# Swapping side chains on a minibinder for a cyclic nucleotide-binding domain protein

The target was a cyclic nucleotide-binding domain-containing protein from an Alphaproteobacteria bacterium.

Target sequence (possibly a single domain): MRADDEWNFRDFEDGEVIFNVGDPGDEAYVIRTGSVDIVIEKDGNQDVVETLAQGDFLGEMALVDEEPRSASAIARGTVSCAVFSKEEIDRSLENSDLLTYALVKLLTKRLRKATAS

Starting minibinder: SVLIFAELLRDKDDPNRLYIRFTFPDETEDYYVSKYGVLMVLVEISDNTKFAAVADQSDDDPNIFTIKADTVVNGVTTSKEVSLPLGETRSLN

All structures and binding changes here were predicted by a computer model, and none was measured.

## Step 1: V72->L

Swapping V72->L in the binder's sixth strand increased predicted affinity. The starting design could not be placed reliably on the target, whereas this variant settled with L72 against target A3 and D4, in the N-terminal loop. Leucine reaches farther than valine, which may have let it meet the alanine methyl group and the nonpolar base of the aspartate side chain. This became the running best.

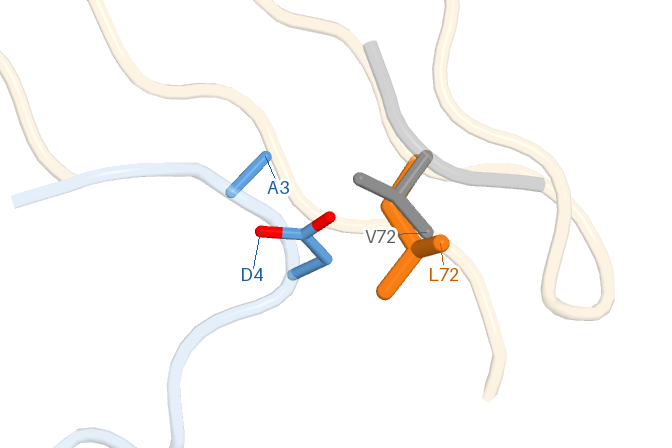
V72->L beside target A3 and D4, with the old side chain in gray, the new one in orange and target residues in blue. Dashes in these pictures mark polar contacts in a single prediction; the description keeps to bonds found in a majority of the models.

## Step 2: D59->W

D59->W left predicted affinity about the same, and the swap was not kept. In this binder loop, neither aspartate nor tryptophan made a lasting contact with the target, so the large ring apparently had nothing to add in this design.

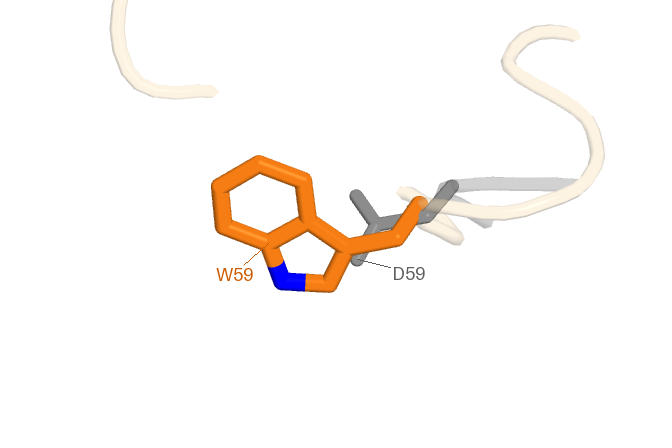
D59->W, with no target residue near enough to draw.

## Step 3: D70->W

Predicted affinity decreased with D70->W. On the binder's sixth strand, D70 had rested against target R2 and A3 and formed a salt bridge with that arginine. With tryptophan, the binder's placement became uncertain. Losing the charge pair, adding bulk beside the target's N-terminus, or both could have been responsible. The running best stood.

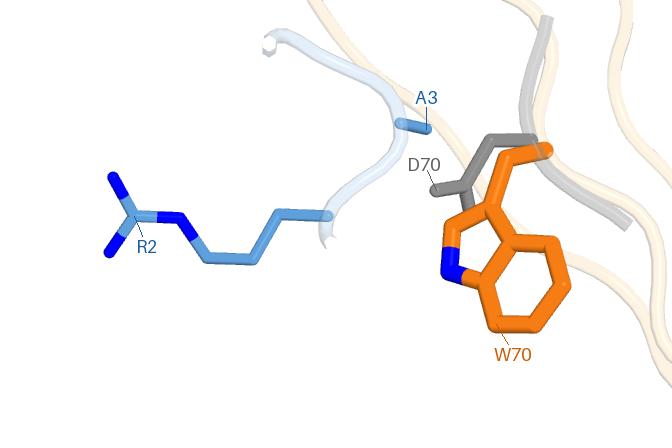
D70->W next to target R2 and A3.

## Step 4: E29->F and L72->E

Together, E29->F and L72->E decreased predicted affinity sharply and were discarded. Binder E29, on the third strand, had only grazed target Q54, while binder L72 had leaned on target A3 and D4. The variant had no dependable binding arrangement. Putting a negative charge beside target D4 was a plausible cause, although neither swap was tested alone.

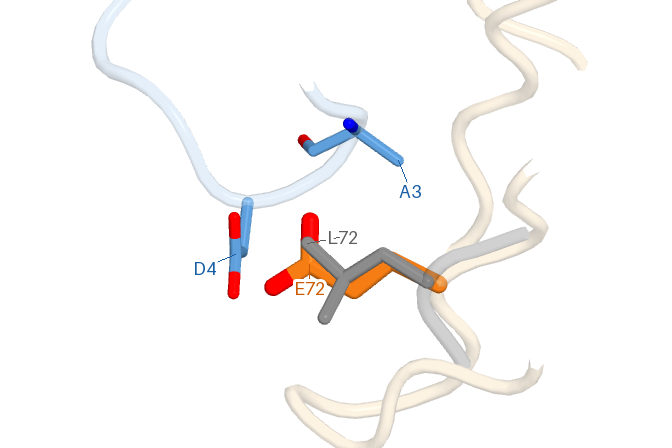
L72->E with target A3 and D4.

## Step 5: E29->L and L42->F

The pair E29->L and L42->F produced a large increase in predicted affinity, and both swaps entered the running best. Binder position 29 gave up its faint contact with target Q54 and found no replacement. On the binder's fourth strand, L42 had touched target M1, W7, V30 and R32, with a backbone hydrogen bond to R32. F42 lay against target M1, W7, F9, V30, A82 and F84, a hydrophobic patch whose aromatic rings are natural partners for phenylalanine.

Elsewhere, binder Y36 gained contacts with target L106, R110 and K113, binder M40 left target M1, and binder D70 lost its salt bridge to target R2. Fuller coverage of the patch was an attractive explanation, but the gain could not be assigned to one swap.

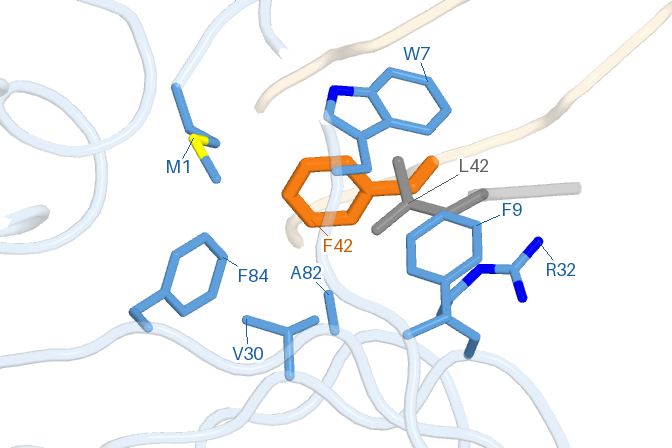
L42->F among target M1, W7, F9, V30, R32, A82 and F84.

## Step 6: K68->V

K68->V decreased predicted affinity, so the running best stayed as it was. On the binder's sixth strand, lysine had lain against target Y101, and the shorter valine met target L98 instead. Binder V38, F42 and E44 also lost their respective contacts with target A102, M1 and W7. Valine beside leucine is reasonable chemistry, so the cost may have come from a looser fit across the interface.

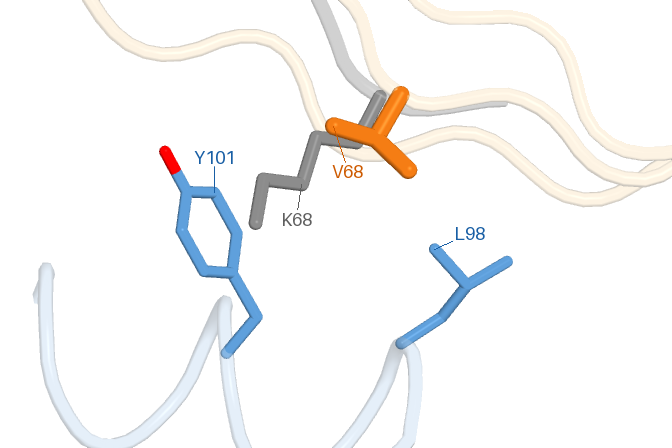
K68->V near target L98 and Y101.

## Step 7: D30->E and L72->F

A steep decrease in predicted affinity followed D30->E and L72->F, and neither was retained. On the binder's third strand, E30 preserved the backbone hydrogen bond that D30 had made to target Q54. Binder position 72 went from touching target A3 and D4 to touching M1, R2, A3 and W7. Meanwhile, binder A52 lost target A3, and binder V38 lost target A102.

The ring may have wedged against the target's N-terminal loop at the expense of other contacts, though D30->E could also have contributed.

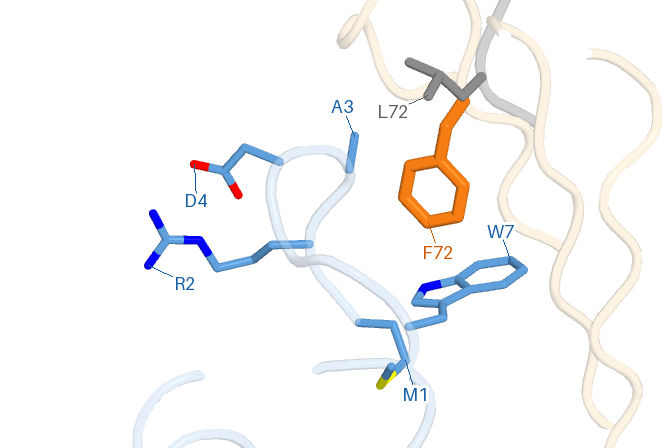
L72->F alongside target M1, R2, A3, D4 and W7.

## Step 8: Y32->Q, D59->W and K68->V

Predicted affinity increased when Y32->Q, D59->W and K68->V were combined, and all three were carried forward. Binder position 32, on the third strand, had no persistent target contact before or after. Binder D59 had by now formed salt bridges with target K109 and R112, and W59 replaced these with packing against the same helical residues. An indole ring can lie along lysine and arginine side chains and interact favorably with their charges. Binder V68 reached both L98 and Y101 on the target this time, while binder V38 lost target A102 and K109.

D59->W alone had been neutral in an earlier design, and K68->V alone had been unfavorable. The swaps may have depended on each other, or Y32->Q may have acted indirectly through the binder's fold.

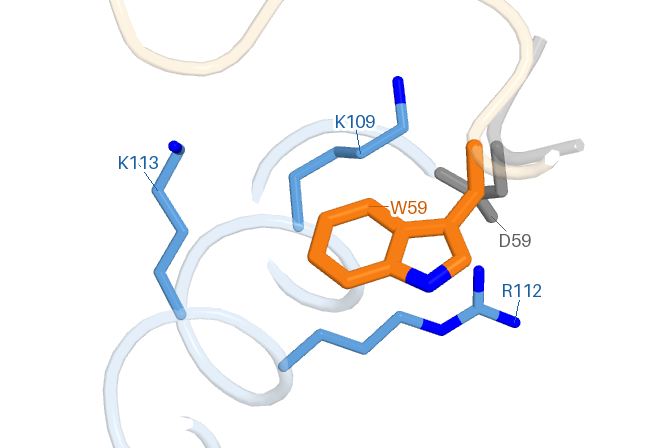
D59->W by target K109, R112 and K113.

## Step 9: K35->A, F42->W and D56->E

With K35->A, F42->W and D56->E, predicted affinity decreased greatly, and the set was dropped. No reliable complex emerged. Binder K35, in a loop, had made a salt bridge to target E50 and a backbone hydrogen bond to target K113. Binder F42 had occupied the hydrophobic patch, and binder D56, on the fifth strand, had paired with target K105 and K109.

Each swap carried a possible cost: alanine removed a charge, tryptophan may have overfilled the patch, and glutamate may have held its charge too far out. Their effects could not be separated.

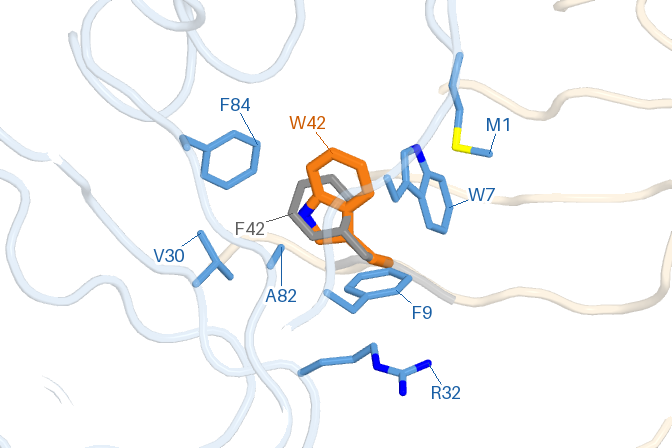
F42->W amid target M1, W7, F9, V30, R32, A82 and F84.

## Step 10: D26->N and N48->K

D26->N plus N48->K caused a large decrease in predicted affinity, leaving the running best unchanged. Neither binder loop position engaged the target steadily, before or after. Around target K109, binder G37 gained a backbone hydrogen bond, binder V38 came into contact and binder Y36 lost contact. Both swaps shifted the binder's charge in the positive direction, but the contacts did not explain a drop this large.

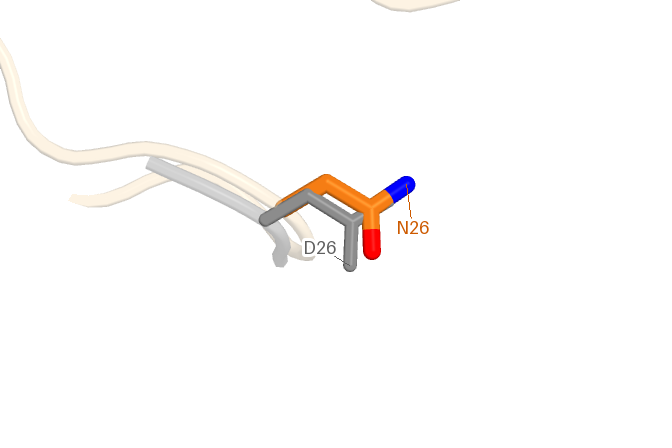
D26->N, with no target residue within drawing distance.

## Step 11: Q32->F, S34->Q and F42->Y

Combining Q32->F, S34->Q and F42->Y decreased predicted affinity steeply, and none was kept. The variant could not be positioned with confidence. Binder Q32 had lacked a regular target partner, and binder S34, in a loop, had only brushed target D56. Suspicion therefore fell on binder position 42, where tyrosine would bring a polar hydroxyl into largely hydrophobic surroundings. With three simultaneous swaps, that remained a guess.

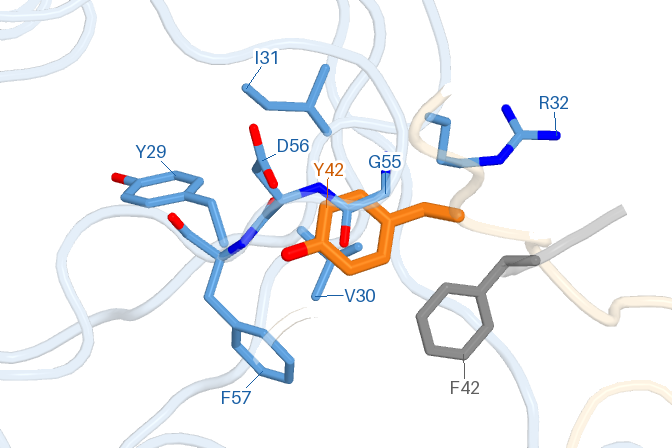
F42->Y overlaid on the earlier design's pose, with target Y29, V30, I31, R32, G55, D56 and F57.

## Step 12: N48->K and S58->D

Predicted affinity held roughly steady with N48->K and S58->D. Both sat in binder loops, and neither the old nor the new side chains touched the target consistently. Their opposite charges left the binder's net charge unchanged. The pair was not adopted.

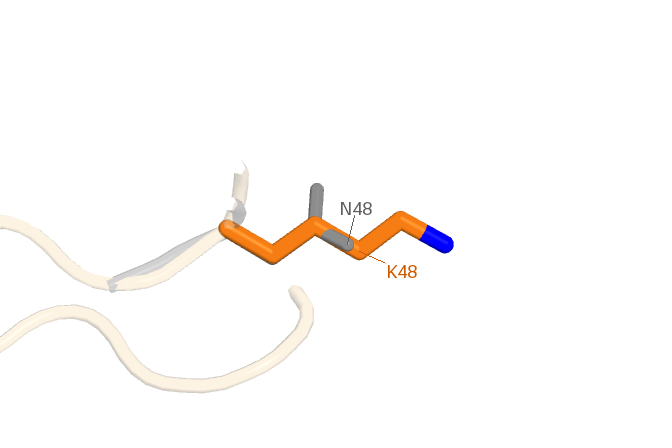
N48->K, with no target residue close enough to appear.

## Step 13: Y36->A and F42->L

Y36->A with F42->L made little difference to predicted affinity, and the running best kept both aromatics. Binder Y36, in a loop, had covered target L106, K109, R110 and K113, whereas alanine only skimmed L106, K109 and K113. Binder L42 retained just target W7 from the hydrophobic patch, and binder W59 lost target K109.

In return, binder V38 picked up target A102 and K109, and binder M40 regained target M1. This repacking may have offset the losses. The two rings proved replaceable together despite their broad contacts, another reason not to credit step 5 to F42 alone.

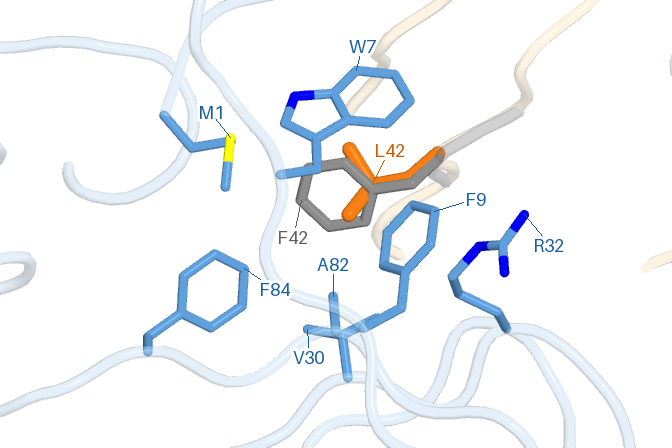
F42->L with target M1, W7, F9, V30, R32, A82 and F84.

## Step 14: S58->D

On its own, S58->D left predicted affinity essentially unchanged and was not carried forward. Neither serine nor aspartate held a target contact from this binder loop. The neighboring binder W59 added a contact with target K113, with no evident benefit.

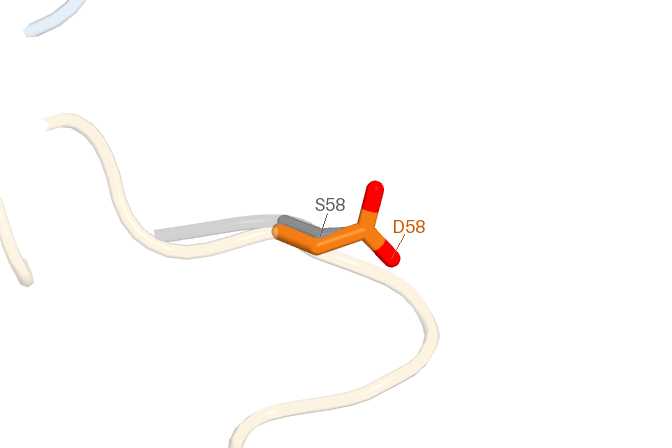
S58->D, with no target residue near enough to show.

## Step 15: N48->K

N48->K alone decreased predicted affinity sharply, and the running best kept asparagine. The contacts offered no explanation, since neither residue at this binder position had a stable target partner.

The swap also featured in the large decrease of step 10, yet was tolerated alongside S58->D in step 12. One reading that fitted all three was that extra net positive charge was unfavorable against a site rich in lysine and arginine, and that the added aspartate canceled it.

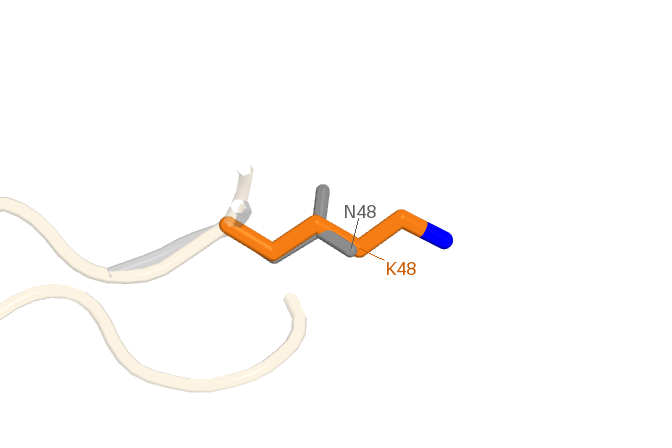
N48->K, with the target too distant for any of its residues to be drawn.

## Step 16: D70->K

The charge reversal D70->K brought a large decrease in predicted affinity and was rejected. Binder D70 had been in only light contact with target R2, A3 and L98, yet the lysine variant had no well-defined position on the target. Repulsion from target R2 was a plausible reason. Together with step 3, this suggested that a small acidic residue suited the position even without a steady salt bridge.

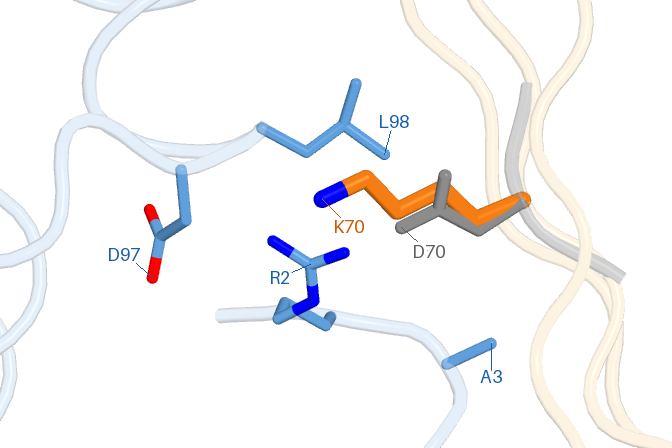
D70->K superimposed on the earlier design's pose, near target R2, A3, D97 and L98.

## Step 17: Y36->R, K50->F and D56->W

Predicted affinity decreased greatly with Y36->R, K50->F and D56->W, and the running best stood. The variant's binding geometry was unresolved. Binder K50, on the fifth strand, had rested on target W7 and hydrogen-bonded to the backbone of target A3 and D5, bonds that a phenylalanine side chain cannot make. D56->W removed the acid that had paired with target K105 and K109, and Y36->R would place a positive charge by target K109, R110 and K113. Any of these could have contributed.

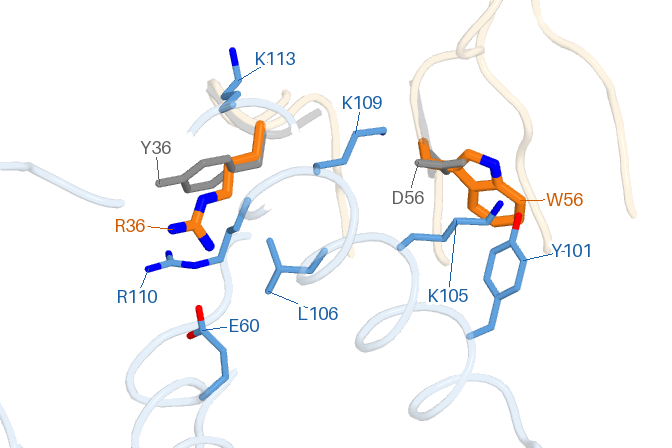
Y36->R and D56->W laid over the earlier design's pose, with target E60, Y101, K105, L106, K109, R110 and K113.

## The final design and what the predictions favored

The best design overall came from step 8 and carried E29->L, Y32->Q, L42->F, D59->W, K68->V and V72->L. Its predicted affinity was far higher than that of the starting design, and its interface was modelled with confidence.

Final sequence: SVLIFAELLRDKDDPNRLYIRFTFPDETLDYQVSKYGVLMVFVEISDNTKFAAVADQSWDDPNIFTIVADTLVNGVTTSKEVSLPLGETRSLN

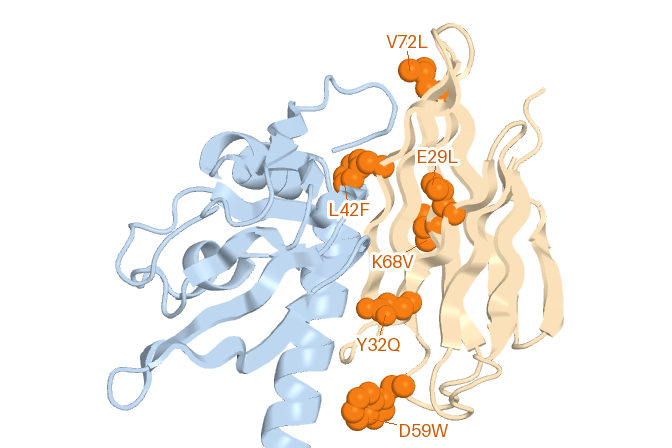
The whole final complex, with the target in pale blue, the binder in pale orange and side chains that differ from the start as orange spheres.

The predictions favored a hydrophobic center on the binder's strands. Binder F42 covered the patch around target W7, F9, V30 and F84. Binder M40 met target V30, F57, L98 and L99 and made a backbone-to-backbone hydrogen bond with target G55, while binder V54 and V68 lay against target L98 and Y101. Leucine at binder position 42 was tolerated alongside Y36->A, whereas the combinations containing tyrosine or tryptophan there fared badly. Beside target A3 and D4, leucine was favored at binder position 72, with glutamate and phenylalanine appearing only in unfavorable pairs.

Around that center, the favored design matched the target's charges and polar groups. Binder D56 paired with target K105 and K109, binder K35 with target E50, and binder K50 with the backbone of the target's N-terminal loop, while binder D70 stayed near target R2. Binder Y36 and W59 lay along the target's basic helix, although neither ring was shown to be essential. Many of these positions were changed only in groups or not at all, so their roles rested mainly on modelled contacts.

The predictions argued against replacing binder D70 with a bulky or basic residue and, less directly, against disturbing binder K35, K50 and D56. They also disfavored adding net positive charge to the binder, even in a loop that made no lasting contact with the target.